# Fitting a nanobody to a bacterial S4 domain

A small, highly charged protein poses an awkward chemical problem. Its acidic and basic side chains are already well served by water, so a binder has to repay the cost of displacing that water with close packing and well-placed polar partners. The target here, a bacterial RNA-binding S4 domain protein, presented such a surface.

Target sequence: METDPNERDAKPLRLDHFLKLAGFVDTGGQAKMLIQSGEVLVNGQLETRRRRQLQPGDVIQLGEYEASVELEEDDEDDSE

Starting nanobody: DVQLVESGGGLVQAGGSLRLSCAASGFLSEDDELYWGRQAPGKGREWVSFITLDGGRIAYASSVKGRFTISRDNAKNTLYLQMNNLKPEDTALYYCAKGRDYDDTTIYSWGQGTQVTVSS

Predicted complex (target, then binder):
Amino acid sequence: METDPNERDAKPLRLDHFLKLAGFVDTGGQAKMLIQSGEVLVNGQLETRRRRQLQPGDVIQLGEYEASVELEEDDEDDSE
Amino acid sequence: DVQLVESGGGLVQAGGSLRLSCAASGFLSEDDELYWGRQAPGKGREWVSFITLDGGRIAYASSVKGRFTISRDNAKNTLYLQMNNLKPEDTALYYCAKGRDYDDTTIYSWGQGTQVTVSS
């Protein structure tokens, strides 16, 4: 099975990159440790794969912190 | 070398709205990420939202989800933060930043910030 390229997903957002970018950890190694130790939930389920690609609609939880992922959607060519 | 200039802050009543702008001068790589953060008096910096320039992935802190919207206009090198249903706890200096997950080091360039004050 292959992904439809018209879905405009040129660069995935990996779970470990998200944790660094959002400032929950300082390094990729720290992200790996949190993910692989079972500290991170994606959509309410434990995720142990640091390279998990995050999709629009995903909700990431780490302890009391929660964040949501969305895809930038731009229909400016057809605004009405 | 990129400079970031925020604007759009001000005084607003609780329940009101503001739209912040962050103008970036210089080159933005598709490997860059743009952020909004904020800092209330006597508090540490708090991440609010980011957007990746390649792939357009957006994330929000749960404290602002459903009230704030990040967006960008690539032709103008401008990042926006639409803030709705503002609360007194949203009072802070809001700044944009640029980061890159280039290797295991994230490099940040920061603007000077724009003050948002929400009166109760």

All structures and outcomes below were computed, and none was confirmed by experiment. Each trial changed the parent sequence, meaning the best design up to that point, and was compared with it. Residues are numbered sequentially along each chain, without an antibody numbering scheme. CDR1, CDR2 and CDR3 are the nanobody's variable loops, and the framework is the scaffold that supports them.

## Trial 1: Gly56→Phe

Gly56→Phe, in CDR2, underperformed in silico. The change put a large ring where there had been no side chain, but neither version could be placed reliably on the target, so no contact could be blamed. The starting design remained the parent sequence.

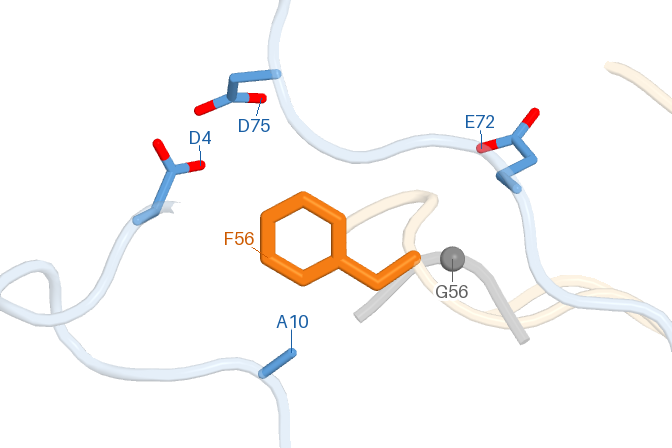
Gly56→Phe is shown with target Asp4, Ala10, Glu72 and Asp75, with the old residue in gray, the new one in orange and the target's residues in blue. In every panel, a dashed line is a polar contact in that particular model; only those that persist from model to model count as bonds in the text.

## Trial 2: Asp31→Glu

With Asp31→Glu in CDR1, predicted binding was essentially unchanged. Glutamate kept the negative charge and extended it by one methylene group. The binding geometry stayed uncertain, and the change was not kept.

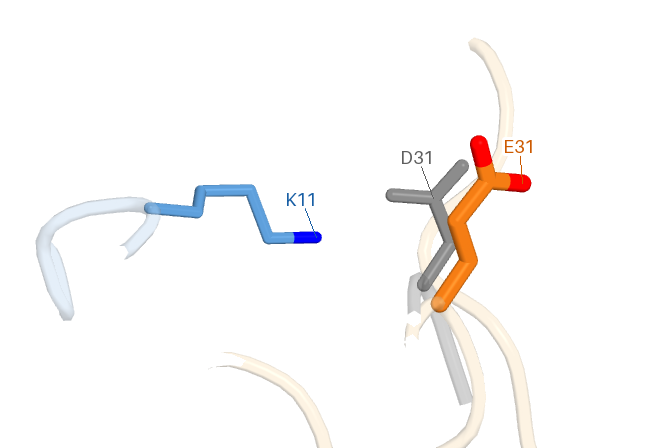
Asp31→Glu is shown with target Lys11.

## Trial 3: Thr52→Glu and Gly56→Leu

Together, Thr52→Glu and Gly56→Leu weakened the modelled interaction. They added a charge and a branched hydrocarbon to CDR2. Without a dependable model of the complex their roles could not be told apart, and both were dropped.

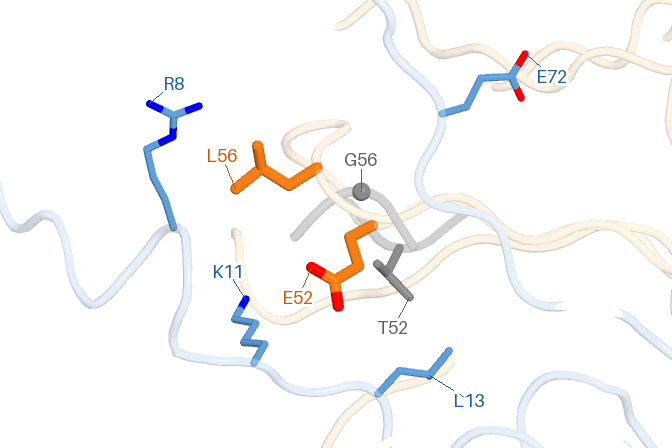
Thr52→Glu and Gly56→Leu are shown with target Arg8, Lys11, Leu13 and Glu72.

## Trial 4: Thr52→Asp and Ala59→Gly

The CDR2 pair Thr52→Asp and Ala59→Gly was predicted to be harmful and was set aside. An acid at position 52 had again accompanied a loss, but each time with another change and no settled binding geometry, so the cause stayed open.

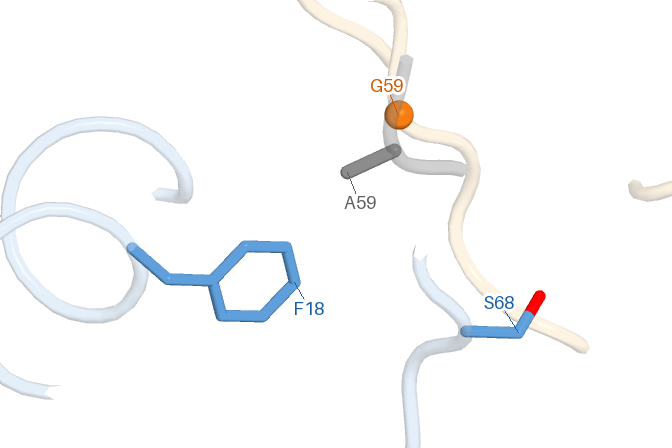
Ala59→Gly is shown with target Phe18 and Ser68.

## Trial 5: Ile58→Met

Ile58→Met reduced predicted binding. This CDR2 position stayed hydrophobic while trading a branched side chain for a more flexible one. The nanobody's placement was too uncertain to explain the result, and isoleucine stayed.

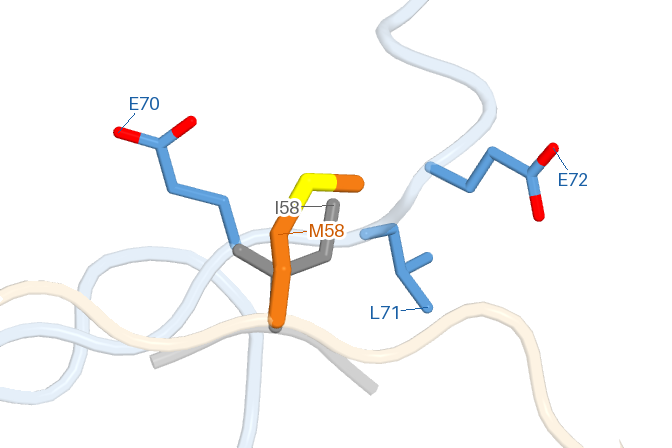
Ile58→Met is shown with target Glu70, Leu71 and Glu72.

## Trial 6: Tyr35→Gly, Ala59→Arg and Asp103→Ser

The combination of Tyr35→Gly, Ala59→Arg and Asp103→Ser underperformed in silico. It removed a ring from CDR1, added a positive charge to CDR2 and took a negative one from CDR3. No trustworthy interface emerged, and the parent sequence was retained.

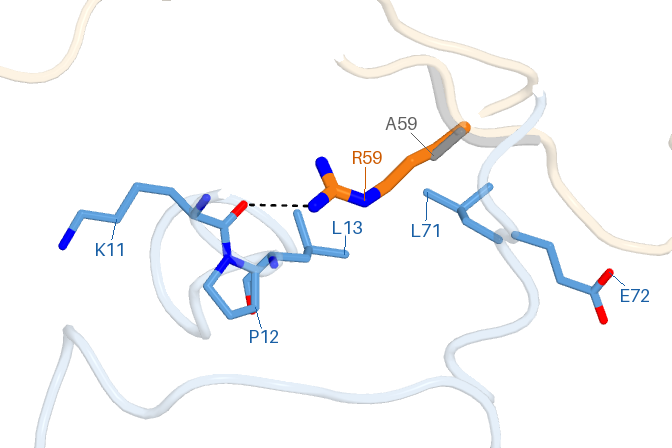
Ala59→Arg is shown with target Lys11, Pro12, Leu13, Leu71 and Glu72, with the old binder overlaid on the new pose.

## Trial 7: Asp104→Tyr

Asp104→Tyr left predicted binding about where it was. Replacing this CDR3 acid with an aromatic ring did not give the nanobody a well-defined position on the target, and aspartate was kept.

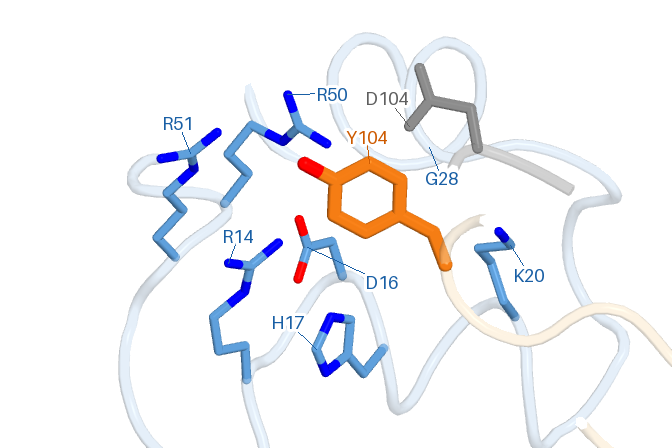
Asp104→Tyr is shown with target Arg14, Asp16, His17, Lys20 and Gly28, with the old binder overlaid on the new pose.

## Trial 8: Glu33→Tyr and Ile51→Leu

Glu33→Tyr and Ile51→Leu made the modelled interaction far stronger, and the complex took on a well-defined geometry. In CDR1, Tyr33 hydrogen-bonded to target His17 and packed against both that residue and target Leu21, which lie one turn apart on a helix. In CDR2, Leu51 rested against target Glu72.

Tyrosine plausibly suited this helix because its ring could cover nonpolar surface while its hydroxyl served a polar partner. The changes arrived together, however, so this trial could not divide the credit. Both entered the parent sequence.

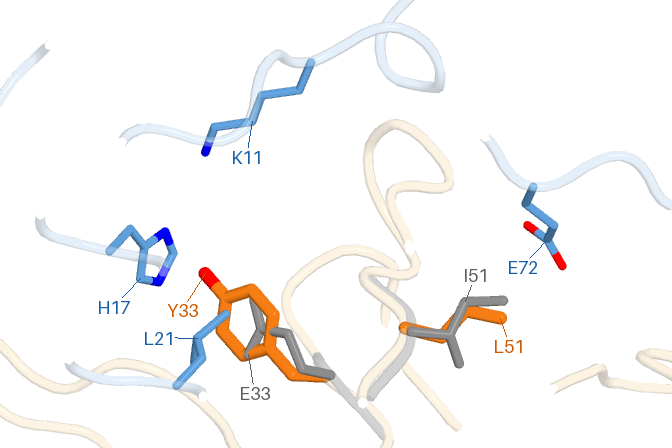
Glu33→Tyr and Ile51→Leu are shown with target Lys11, His17, Leu21 and Glu72.

## Trial 9: Glu30→Gln, Phe50→Trp and Asp54→Gln

Glu30→Gln, Phe50→Trp and Asp54→Gln were predicted to destabilize the complex severely, and the nanobody could no longer be placed with confidence. In the parent sequence, Phe50 of CDR2 had sat on a hydrophobic patch formed by target Leu13, Phe18, Leu21 and Ala22. Asp54 had lain against target Lys11, while Glu30 in CDR1 had made no lasting contact.

The larger tryptophan may not have fitted where phenylalanine did, although the other changes could have contributed. None was kept.

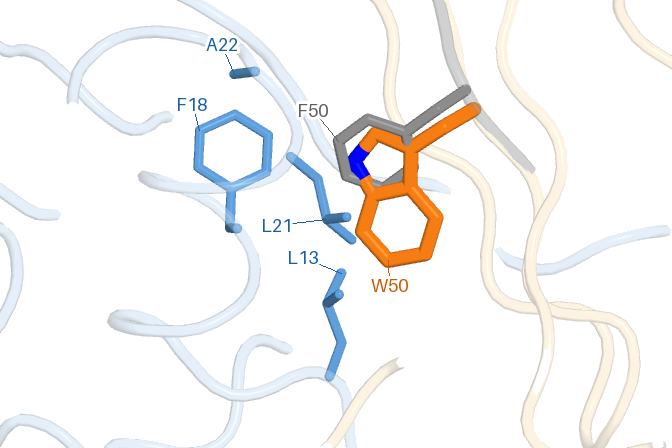
Phe50→Trp is shown with target Leu13, Phe18, Leu21 and Ala22.

## Trial 10: Tyr33→Glu and Arg57→Tyr

Pairing Tyr33→Glu with Arg57→Tyr reduced predicted binding. Glu33 still touched target Leu21 and formed a salt bridge with target Lys11, but the hydrogen bond and packing with target His17 were gone. In CDR2, Tyr57 lay against target Leu13 and Leu71, as arginine had. Elsewhere, nanobody Lys65 gained a hydrogen bond to target Ser68.

One reading is that the new polar contacts did not repay the loss at the helix, since salt bridges near water often add little. The parent sequence stood.

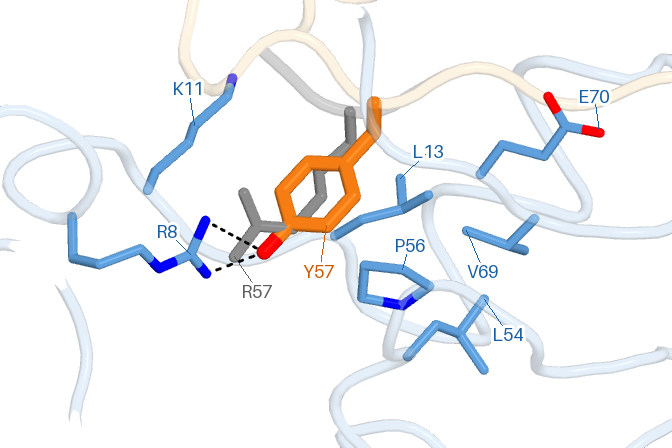
Arg57→Tyr is shown with target Arg8, Lys11, Leu13, Leu54, Pro56, Val69 and Glu70.

## Trial 11: Arg57→Gly

On its own, Arg57→Gly was predicted to be harmful. Arginine had leaned on target Leu13 and Leu71, whereas glycine only grazed target Glu70. Nanobody Asp101 also lost its hydrogen bond to target His17. Arginine has a long hydrocarbon stem beneath its charge, and that stem had probably provided useful cover for the leucines. The change was rejected.

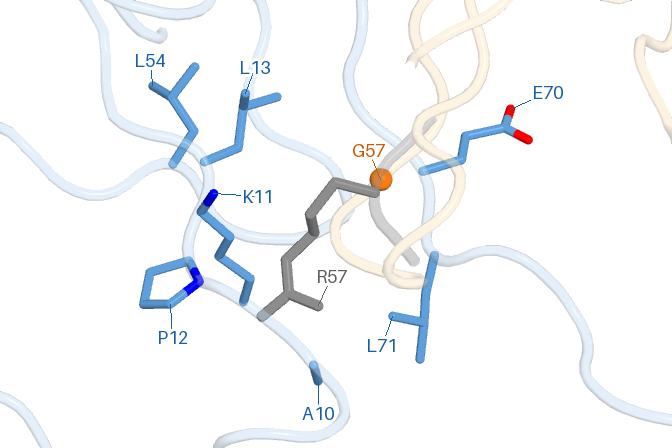
Arg57→Gly is shown with target Pro12, Leu13, Glu70 and Leu71, among others.

## Trial 12: Arg57→Tyr, Asp103→Tyr and Thr106→Ile

The variant carrying Arg57→Tyr, Asp103→Tyr and Thr106→Ile outperformed the parent sequence in silico. Tyr57 kept the contacts with target Leu13 and Leu71 and also reached target Pro12. In CDR3, position 106 exchanged a hydrogen bond to target Lys20 for packing against that lysine and target Leu21. Position 103 made no consistent contact before or after. Nanobody Thr105 gained a hydrogen bond to the backbone of target Asp26, while nanobody Leu51 lost touch with target Glu72.

Broader nonpolar contact at positions 57 and 106 was a reasonable explanation, though no single change could be credited. All three were carried forward.

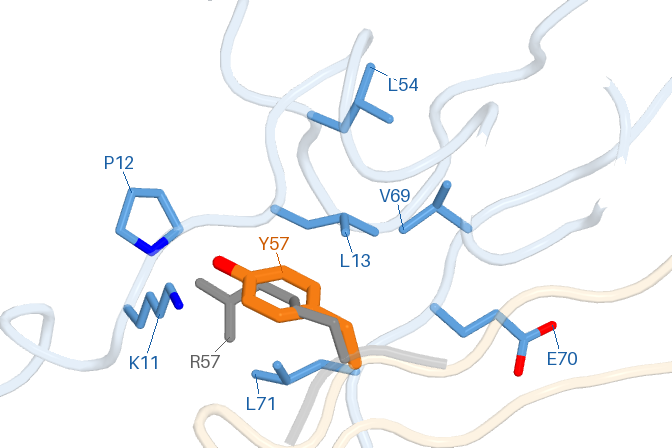
Arg57→Tyr is shown with target Pro12, Leu13, Val69 and Leu71, among others.

## Trial 13: Asp54→Ala, Ile58→Leu and Tyr108→Phe

With Asp54→Ala, Ile58→Leu and Tyr108→Phe, the modelled interaction got weaker. Ala54 sat more firmly against target Lys11 than aspartate had. Leu58 preserved the backbone hydrogen bond to target Glu70 and the packing against target Glu70 and Glu72, and added target Leu71. Nanobody Tyr35 gained packing with target Leu21 and a hydrogen bond to its backbone.

Against these gains, Phe108 in CDR3 lost tyrosine's light contact with target Lys20 and Leu21, and framework Trp47 parted from target Phe24. This mixture did not clearly explain the result, a reminder that added contacts need not add stability. The changes were discarded.

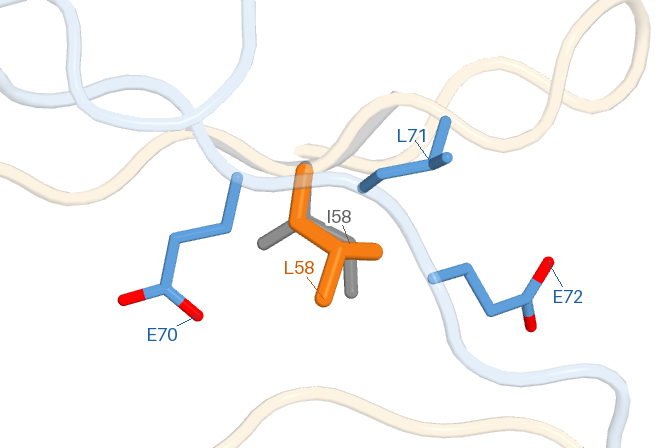
Ile58→Leu is shown with target Glu70, Leu71 and Glu72.

## Trial 14: Asp54→Gly, Gly55→Asp and Ile58→Glu

Asp54→Gly, Gly55→Asp and Ile58→Glu, all in CDR2, greatly reduced predicted binding. Gly54 lost a faint contact with target Lys11. Position 55, which had only brushed target Ala10 and Leu71, now packed against that alanine and hydrogen-bonded to the backbone of target Lys11. Glu58 kept its backbone hydrogen bond to target Glu70 but brought a negative charge close to target Glu70 and Glu72.

Repulsion among these carboxylates was the likeliest cause, though it was not tested alone. Isoleucine could lie along the same glutamates without that penalty. The parent sequence was retained.

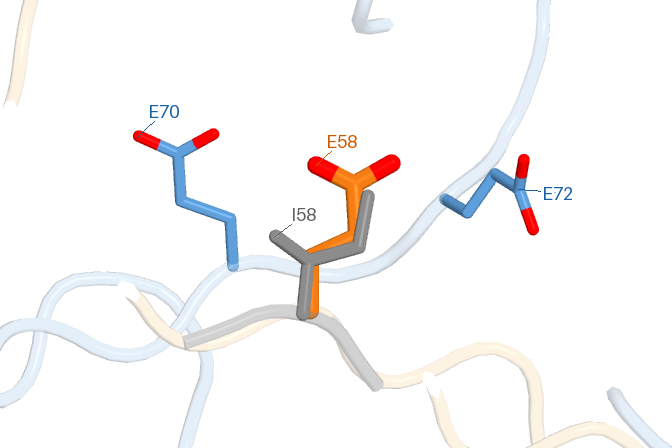
Ile58→Glu is shown with target Glu70 and Glu72.

## Trial 15: Gly56→Asn

Gly56→Asn was predicted to destabilize the complex. Both residues made the same backbone hydrogen bond with target Glu72, so the contacts gave no explanation. Glycine may have allowed a loop shape that side chains made less comfortable, an inference consistent with the earlier phenylalanine and leucine variants. Gly56 stayed.

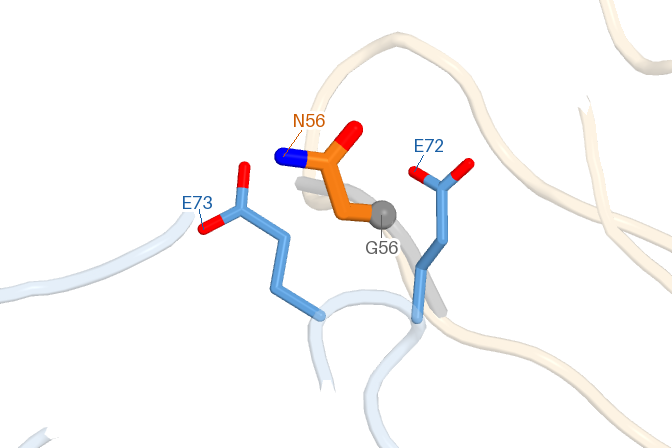
Gly56→Asn is shown with target Glu72 and Glu73.

## Trial 16: Tyr35→Glu

Tyr35→Glu, in CDR1, improved predicted binding. The old and new side chains each made only marginal contact with target Leu21, so direct contacts did not account for the gain. The ring was apparently dispensable here, and Glu35 joined the parent sequence.

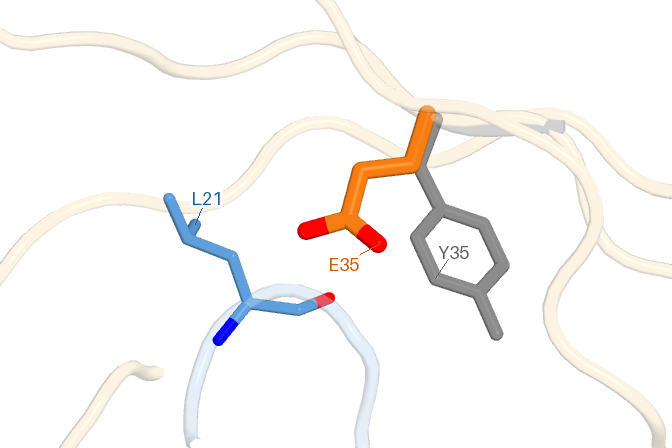
Tyr35→Glu is shown with target Leu21.

## Trial 17: Tyr33→Arg

Tyr33→Arg underperformed in silico. Arginine still reached target Leu21, but it gave up the hydrogen bond and packing with target His17 and placed a positive charge near target Lys11. Repulsion may have contributed, yet the variant in trial 10 had also fallen short with a glutamate that attracted this lysine. The shared feature was lost contact with target His17, which suggested that this contact was what favored tyrosine. Tyr33 was kept.

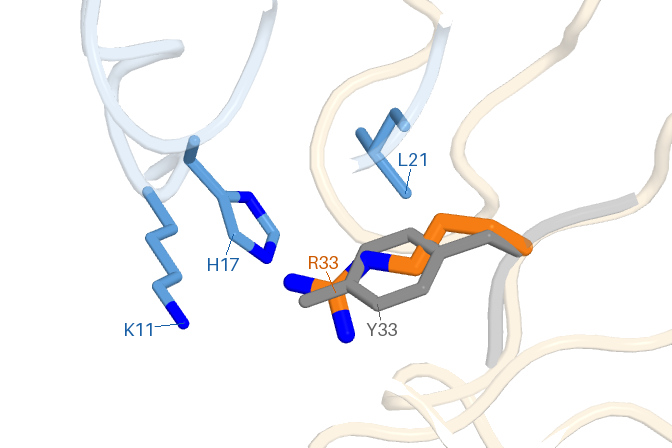
Tyr33→Arg is shown with target Lys11, His17 and Leu21.

## The resulting design

The best design came from trial 16 and far outperformed the starting nanobody in silico, with a confidently modelled interface. It carried Glu33→Tyr, Tyr35→Glu, Ile51→Leu, Arg57→Tyr, Asp103→Tyr and Thr106→Ile.

Final sequence: DVQLVESGGGLVQAGGSLRLSCAASGFLSEDDYLEWGRQAPGKGREWVSFLTLDGGYIAYASSVKGRFTISRDNAKNTLYLQMNNLKPEDTALYYCAKGRDYYDTIIYSWGQGTQVTVSS

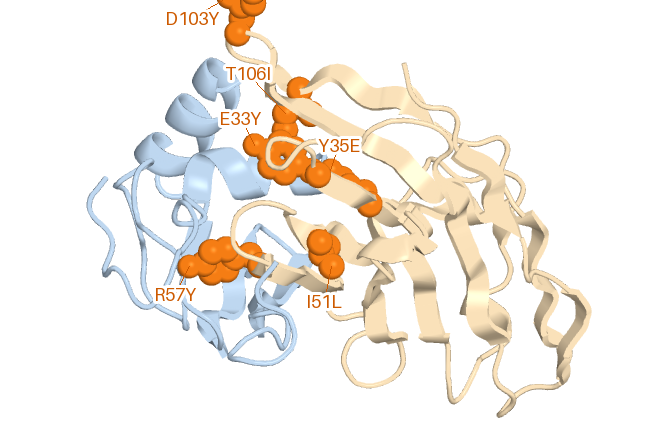
The whole complex is shown with the target in pale blue, the nanobody in pale orange and the side chains that differ from the start as orange spheres.

## What this target wants from a binder

The predictions favored aromatic and aliphatic cover for the target's helix and nearby leucines. Nanobody Trp47, Phe50 and Ala59 gathered around target Phe18, Tyr57 covered target Pro12, Leu13 and Leu71, and Ile106 lay against target Lys20 and Leu21. At position 33 they favored tyrosine, which combined packing with a hydrogen bond to target His17, a residue also held by nanobody Asp101.

Much of the polar recognition ran through the backbone. Nanobody Gly56, Ile58, Tyr60 and Ser62 paired with target Glu72, Glu70, Ser68 and Glu66, respectively, and framework Arg72 added a salt bridge to target Glu72. In CDR3, Asp104 hydrogen-bonded to the backbone of target Gly28 and Gly29, and Thr105 to that of target Asp26.

The predictions favored keeping glycine at nanobody position 56, isoleucine at 58 and, for unexplained reasons, glutamate at 35. They disfavored a charged residue at 33 and removal of the side chain at 57. On the less direct evidence of combined changes, they also argued against enlarging Phe50 or placing an acid at 58 beside the target's glutamates.